Engineer: Which surface does the binder cover on this target, the pentacotripeptide-repeat region of a PRORP domain-containing protein from Mesangiospermae?

The target sequence is MGLYGCQPNEYTYSYLAKGLCEKGRVSEGIGYYKEMRGKKGLVPTSSTYMILICSLSMERRYEEATEIMFDMLNNSMVPDLLTYKTLLEGICSEGKENEAFELLEEVRKKQGAMGDRTYKNILNGLHFVSQE

The starting design, a 78-residue minibinder, is SLSFEEMAQEIVDDFKRNVSDGIKEVKEEIKGMSDEEKEAAIALLILFIIDQVRQLLFKLRVLIVLYEKEQAKKKKNN

Analyst: It covers a long, mostly helical face running from the target's Y15 and K18, past I51, C54 and L82, to F128. The binder's second helix makes most of the contacts. All structures and binding effects here are computed, not measured. Each trial changes the best binder so far, called the reference, and is compared with it.

Engineer: What does R54H+E70R do?

Analyst: Predicted affinity holds about steady, so the reference stays. H54 rests against the target's Y15, where R54 made a hydrogen bond. R70 keeps contact with the target's F128 and forms a salt bridge with its E89, but also approaches its positive K85. Attraction and repulsion may cancel.

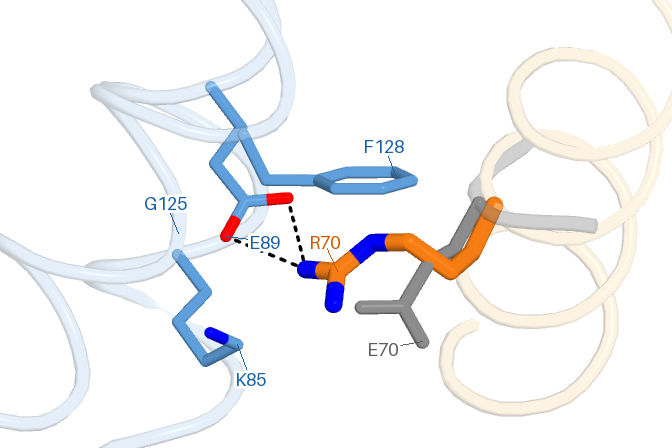
E70R beside the target's K85, E89 and F128, with the old side chain gray, the new one orange and target residues blue. Only one of the repeated predictions is pictured each time, with dashes for its possible hydrogen bonds; a bond that most other predictions lack is treated as absent in the text.

Engineer: How about S3V+E6K+F58N?

Analyst: That is a large predicted loss, with no reliable bound position to inspect. In the reference, S3 only grazes the target's N121, E6 pairs with its R117, and F58 lies against its E22, I51 and C54. Reversing a paired charge and replacing an aromatic ring with a small amide are both plausible causes.

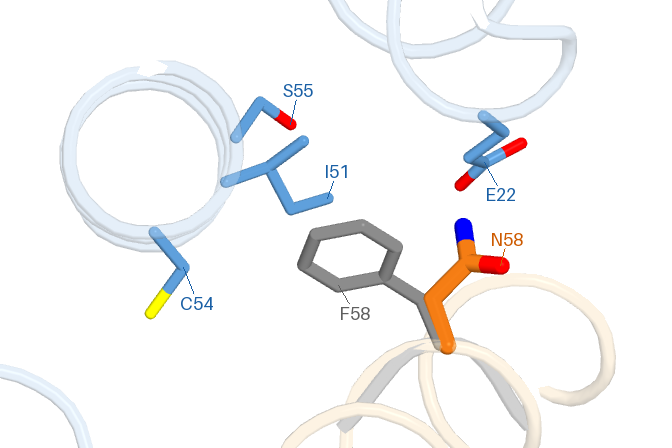
F58N laid onto the reference pose, near the target's E22, I51, C54 and S55.

Engineer: And A40Q+V53T+R54D+Y67N?

Analyst: Computed binding goes down. D54 loses the hydrogen bond to the target's Y15 and puts a negative charge near its E22, which may be unfavorable. The other changed positions have no stable target contact before or after, though they could affect the binder's fold. New contacts with the target's Y11 and S47 don't compensate.

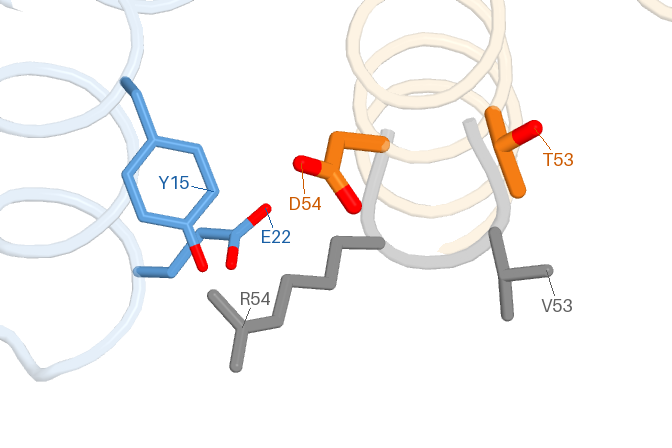
R54D and V53T, with the target's Y15 and E22.

Engineer: What happens with E39I+Q52E?

Analyst: Predicted binding is essentially unchanged. Neither position, both on the second helix, holds a contact with the target in either form, which probably explains the indifference. The starting design remains the reference.

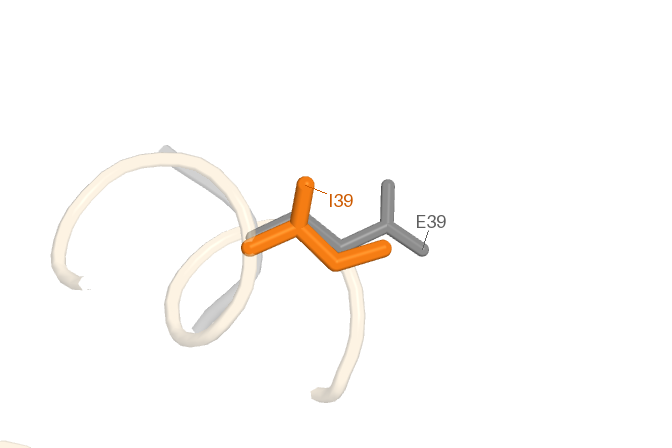
E39I, with no target residue close enough to draw.

Engineer: What about F58W+N77T?

Analyst: The pair is expected to hurt. W58 still meets the target's E22 and I51, but both it and the binder's V62 lose touch with the target's C54, suggesting the larger ring fits less well. Near the binder's end, T77 also drops the hydrogen bond N77 made to the target's Q131.

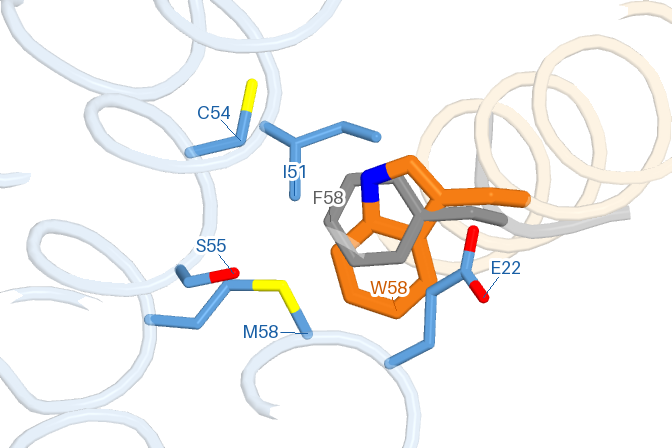
F58W among the target's E22, I51, C54, S55 and M58.

Engineer: How does K27E+Q52E+V53Y+E70K fare?

Analyst: Computed binding hardly moves. Only position 70 is in steady contact, and lysine, like glutamate, lies against the target's F128, though its charge sits near the target's K85. Elsewhere the binder's L66 leaves that K85 while its K59 gains the target's L82. Position 70 seems to tolerate either charge.

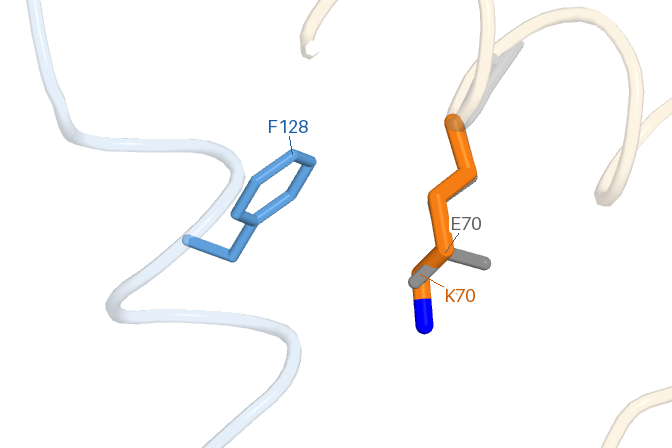
E70K beside the target's F128.

Engineer: What comes of V65W+E70Y?

Analyst: Predicted affinity increases, and this becomes the reference. V65 only brushed the target's M58, whereas the much larger W65 settles against both M58 and T86. Y70 keeps the contact with the target's F128, now with an aromatic side chain, although the binder's K74 loses it. Extra buried surface at 65 is a likely contributor, but the changes aren't tested separately.

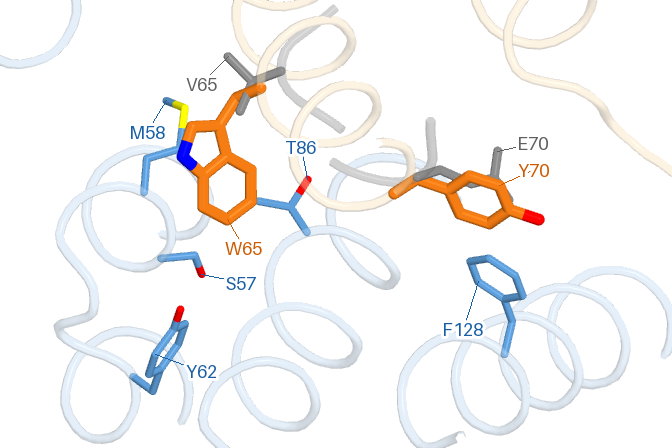
E70Y and V65W, with the target's M58, T86 and F128.

Engineer: On that reference, what does L66F+K74G do?

Analyst: It gives a predicted loss. F66 extends leucine's contact with the target's K85 to T86 and E89, but the binder shifts. Its W65 leaves T86, and its K73 loses the target's V129 and a hydrogen bond to the Q131 backbone. The rigid ring may crowd its neighbors, or G74, which like K74 only skims the target's F128, may weaken the helix.

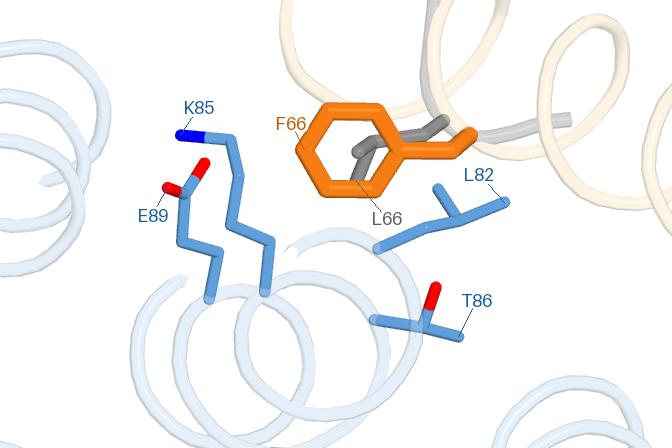
L66F with the target's L82, K85, T86 and E89.

Engineer: And I11L+D51F+Q55Y+L66F?

Analyst: Predicted affinity decreases. F51 touches the target's K18 but cannot make aspartate's salt bridge with it. Y55 gains contact with the target's S47 and I51, F66 adds its E89, and position 11 stays at the fringe of its L82. Hydrogen bonds to the target's Y15 and Q131 disappear, while one to T83 forms. The added packing apparently fails to repay the lost polar contacts.

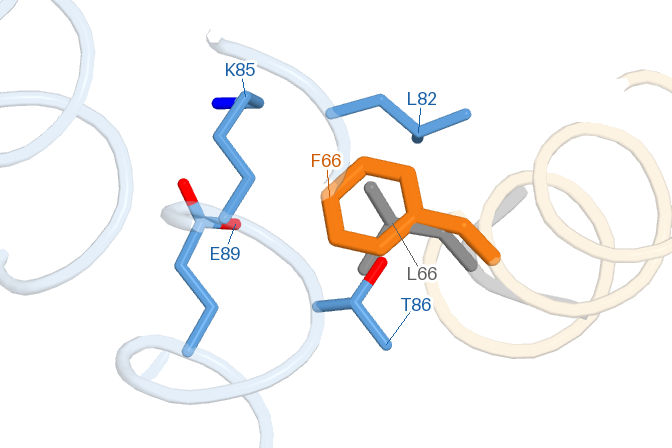
L66F alongside the target's L82, K85, T86 and E89.

Engineer: What is the effect of L2E+R54K?

Analyst: There is no clear predicted gain or loss. L2 was only at the edge of the target's L81, R117 and N121, and E2 has no lasting contact. K54 gives up the hydrogen bond to the target's Y15, so, as with histidine, that bond looks dispensable.

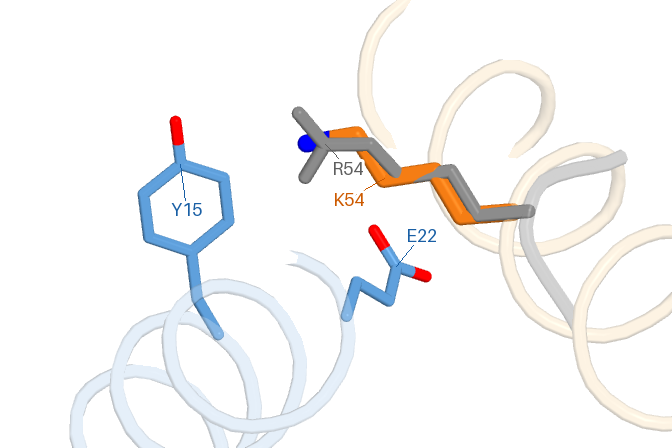
R54K near the target's Y15 and E22.

Engineer: How about F58Q+N77Q?

Analyst: Computed binding goes down. Q58 hydrogen-bonds to the backbone of the target's K18 and still meets its E22 and I51, but loses the C54 and M58 contacts that phenylalanine has in this reference. Q77 keeps the bond to the target's Q131 and adds F128. That points toward reduced nonpolar coverage at 58 as the cost.

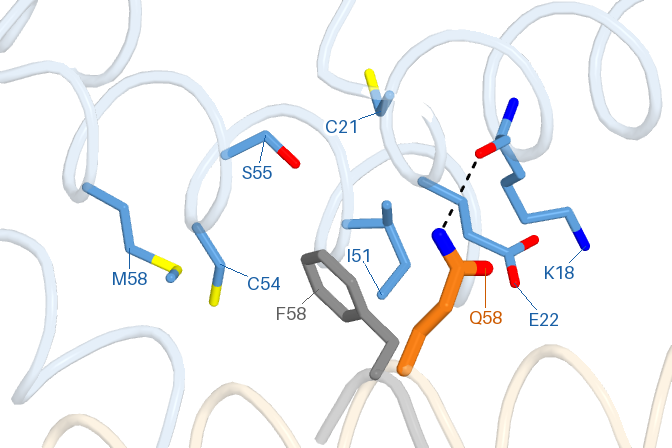
F58Q among the target's K18, E22, I51, C54 and M58.

Engineer: What about D51N+F58W?

Analyst: These changes are expected to hurt. Neutral N51 forfeits the salt bridge to the target's K18, and W58 misses its C54 and M58. The binder's R54 also loses its bond to the target's Y15. Either change could be responsible, though tryptophan at 58 has now accompanied a loss with different partners.

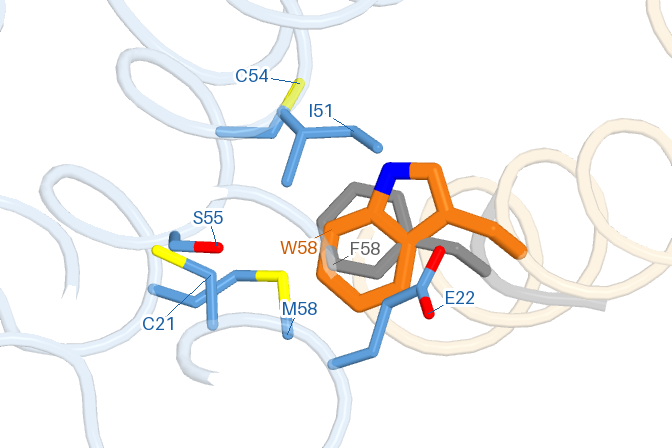
F58W beside the target's E22, I51, C54 and M58.

Engineer: What does Q55F+W65P+Y70K give?

Analyst: Predicted affinity decreases sharply. F55 gains packing against the target's S47, M50 and I51, but P65 abandons its M58 and T86, and K70 leaves its F128. The binder shifts, and its M7 loses the target's L81 and K85. Proline lacks the backbone hydrogen a helix needs, making it the main suspect, especially as an earlier design tolerated K70.

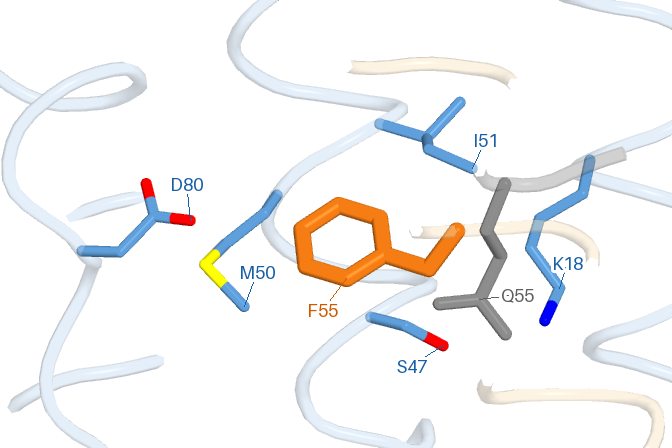
Q55F with the target's K18, S47, M50, I51 and D80.

Engineer: And E6M+F48H+K59M+L66M?

Analyst: Computed binding goes up, making this the new reference. Where L66 met the target's K85, M66 spans L82, K85, T86 and E89. Flexible methionine may fit there more easily than phenylalanine, although the binder's W65 again leaves T86. M59 trades a salt bridge with the target's D80 for light contacts around its C54 and L82. M6 grazes the target's R117, which E6 no longer held, and position 48 makes no steady contact. No single change can claim the credit.

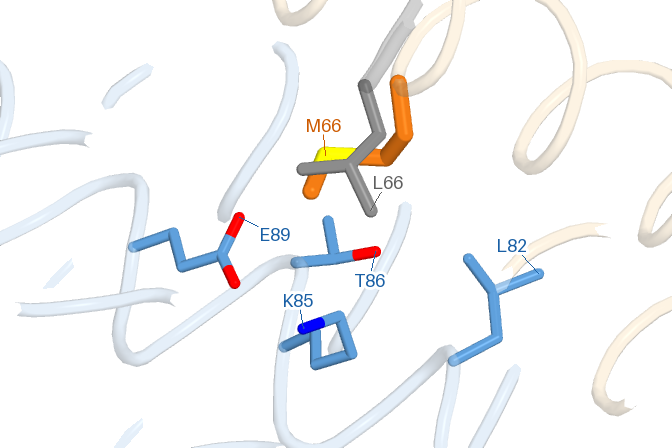
L66M with the target's L82, K85, T86 and E89.

Engineer: What happens with G22A+E29Y+Q55S?

Analyst: That is a predicted gain, and it replaces the reference. On the binder's first helix, Y29 lies against the target's Y4, where glutamate had no stable contact, and A22 brushes its L3. The binder's unchanged E25 now meets the target's G2 and L3, hydrogen-bonding to the L3 backbone. The binder's S55 bonds to the target's K18, where Q55 bonded to its S47. Engaging the target's N-terminal segment plausibly helps, and alanine may also steady the helix.

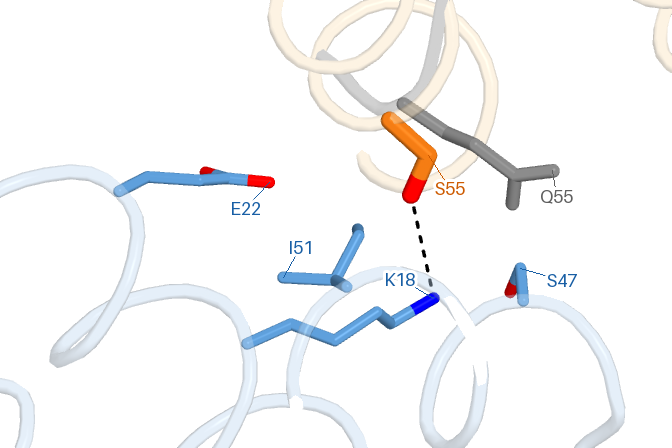
Q55S near the target's K18, E22, S47 and I51.

Engineer: How does F58L+K73T compare?

Analyst: Predicted affinity decreases. L58 keeps the target's E22 and I51 and adds K18, but the binder's M59 loses the target's C54. The short T73 retains the target's F128, yet lacks lysine's packing against V129 and its hydrogen bonds to the V129 and Q131 backbone. Lost reach at 73 or the missing ring at 58 could explain it, despite new bonds to the target's Y15 and S93.

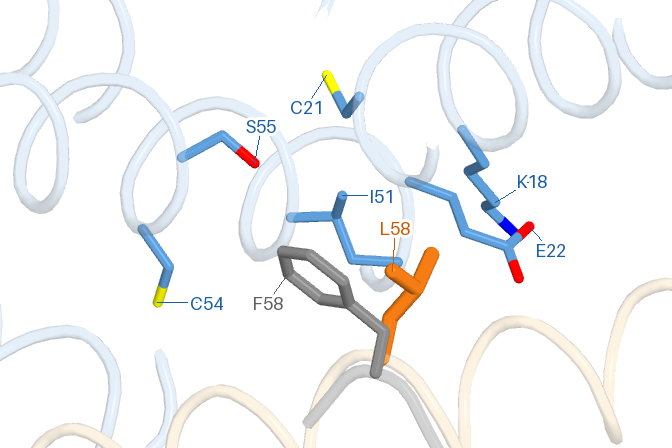
F58L among the target's K18, E22, I51 and C54.

Engineer: What about A22L+V26T+L44M+D51P?

Analyst: Computed binding goes down, and the binder adopts a different pose in which none of these positions holds a contact. In the reference, A22, V26 and L44 lie around the target's L3 and Y4, while D51 meets its Y15 and K18. Proline removes a salt bridge and probably distorts the second helix, but the rearrangement obscures individual effects.

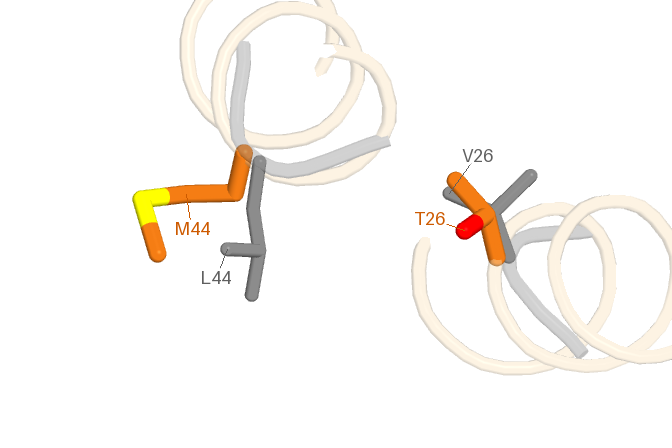
L44M and V26T, with the old binder laid onto the new pose and no target residue close enough to draw.

Engineer: And M7V+V26E+L45A+D51N?

Analyst: The predicted loss is large. The shorter V7 keeps the target's L81 and L82 but not K85. E26 and A45 lose their positions' contacts with the target's Y4, and the binder's E25 lets go of the target's G2 and L3. N51 stays against the target's Y15 without the salt bridge to K18. Weakening several separate patches together probably accounts for the size.

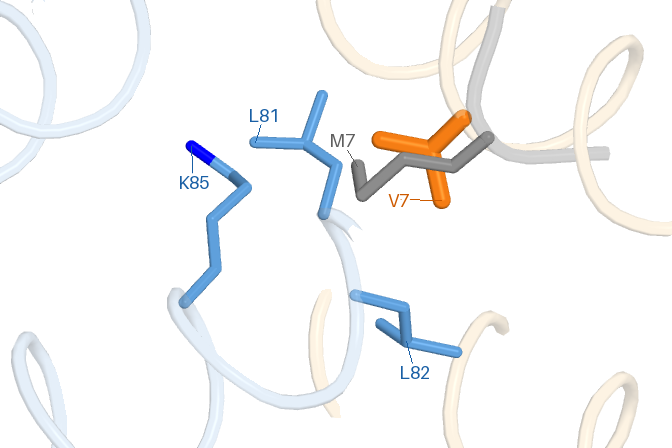
M7V with the target's L81, L82 and K85.

Engineer: Which design comes out best overall?

Analyst: The one carrying V65W+E70Y, then E6M+F48H+K59M+L66M, then G22A+E29Y+Q55S. Its predicted binding is far better than the starting design's, and its interface is modeled with confidence.

Its sequence is SLSFEMMAQEIVDDFKRNVSDAIKEVKEYIKGMSDEEKEAAIALLILHIIDQVRSLLFMLRVLIWMYEKYQAKKKKNN

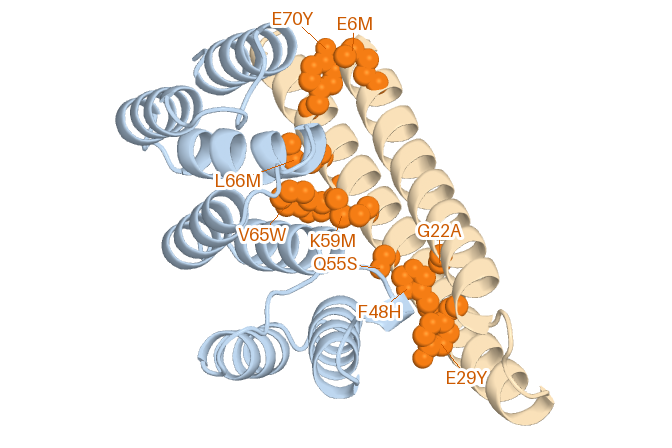
The final complex, with the target pale blue, the binder pale orange and side chains that differ from the start as orange spheres.

Engineer: So what does this target want from a binder?

Analyst: The predictions favor a nonpolar center with contacts extending to both ends, though the changes came in groups, so individual preferences are inferences. In the center, the binder's F58 covers the target's E22 and I51, while M7, M59, V62, L63, W65 and M66 cover the target's C54, M58 and the stretch from L81 to E89. That suggests phenylalanine at 58, a large ring at 65 and a flexible nonpolar chain at 66.

Toward one end, they favor binder E25, V26, Y29 and L44 around the target's L3 and Y4, with an acidic D51 and a small polar residue at 55 facing its K18. At the other, they favor binder Y70 on the target's F128, a long K73 reaching the target's backbone, and an amide at 77 for its Q131. Binder position 54 accepts histidine or lysine, but aspartate looks doubtful.

The predictions argue against replacing the binder's F58 or D51, since every such trial fares worse. They also discourage aromatic rings at 55, phenylalanine at 66, and proline within the long binding helix.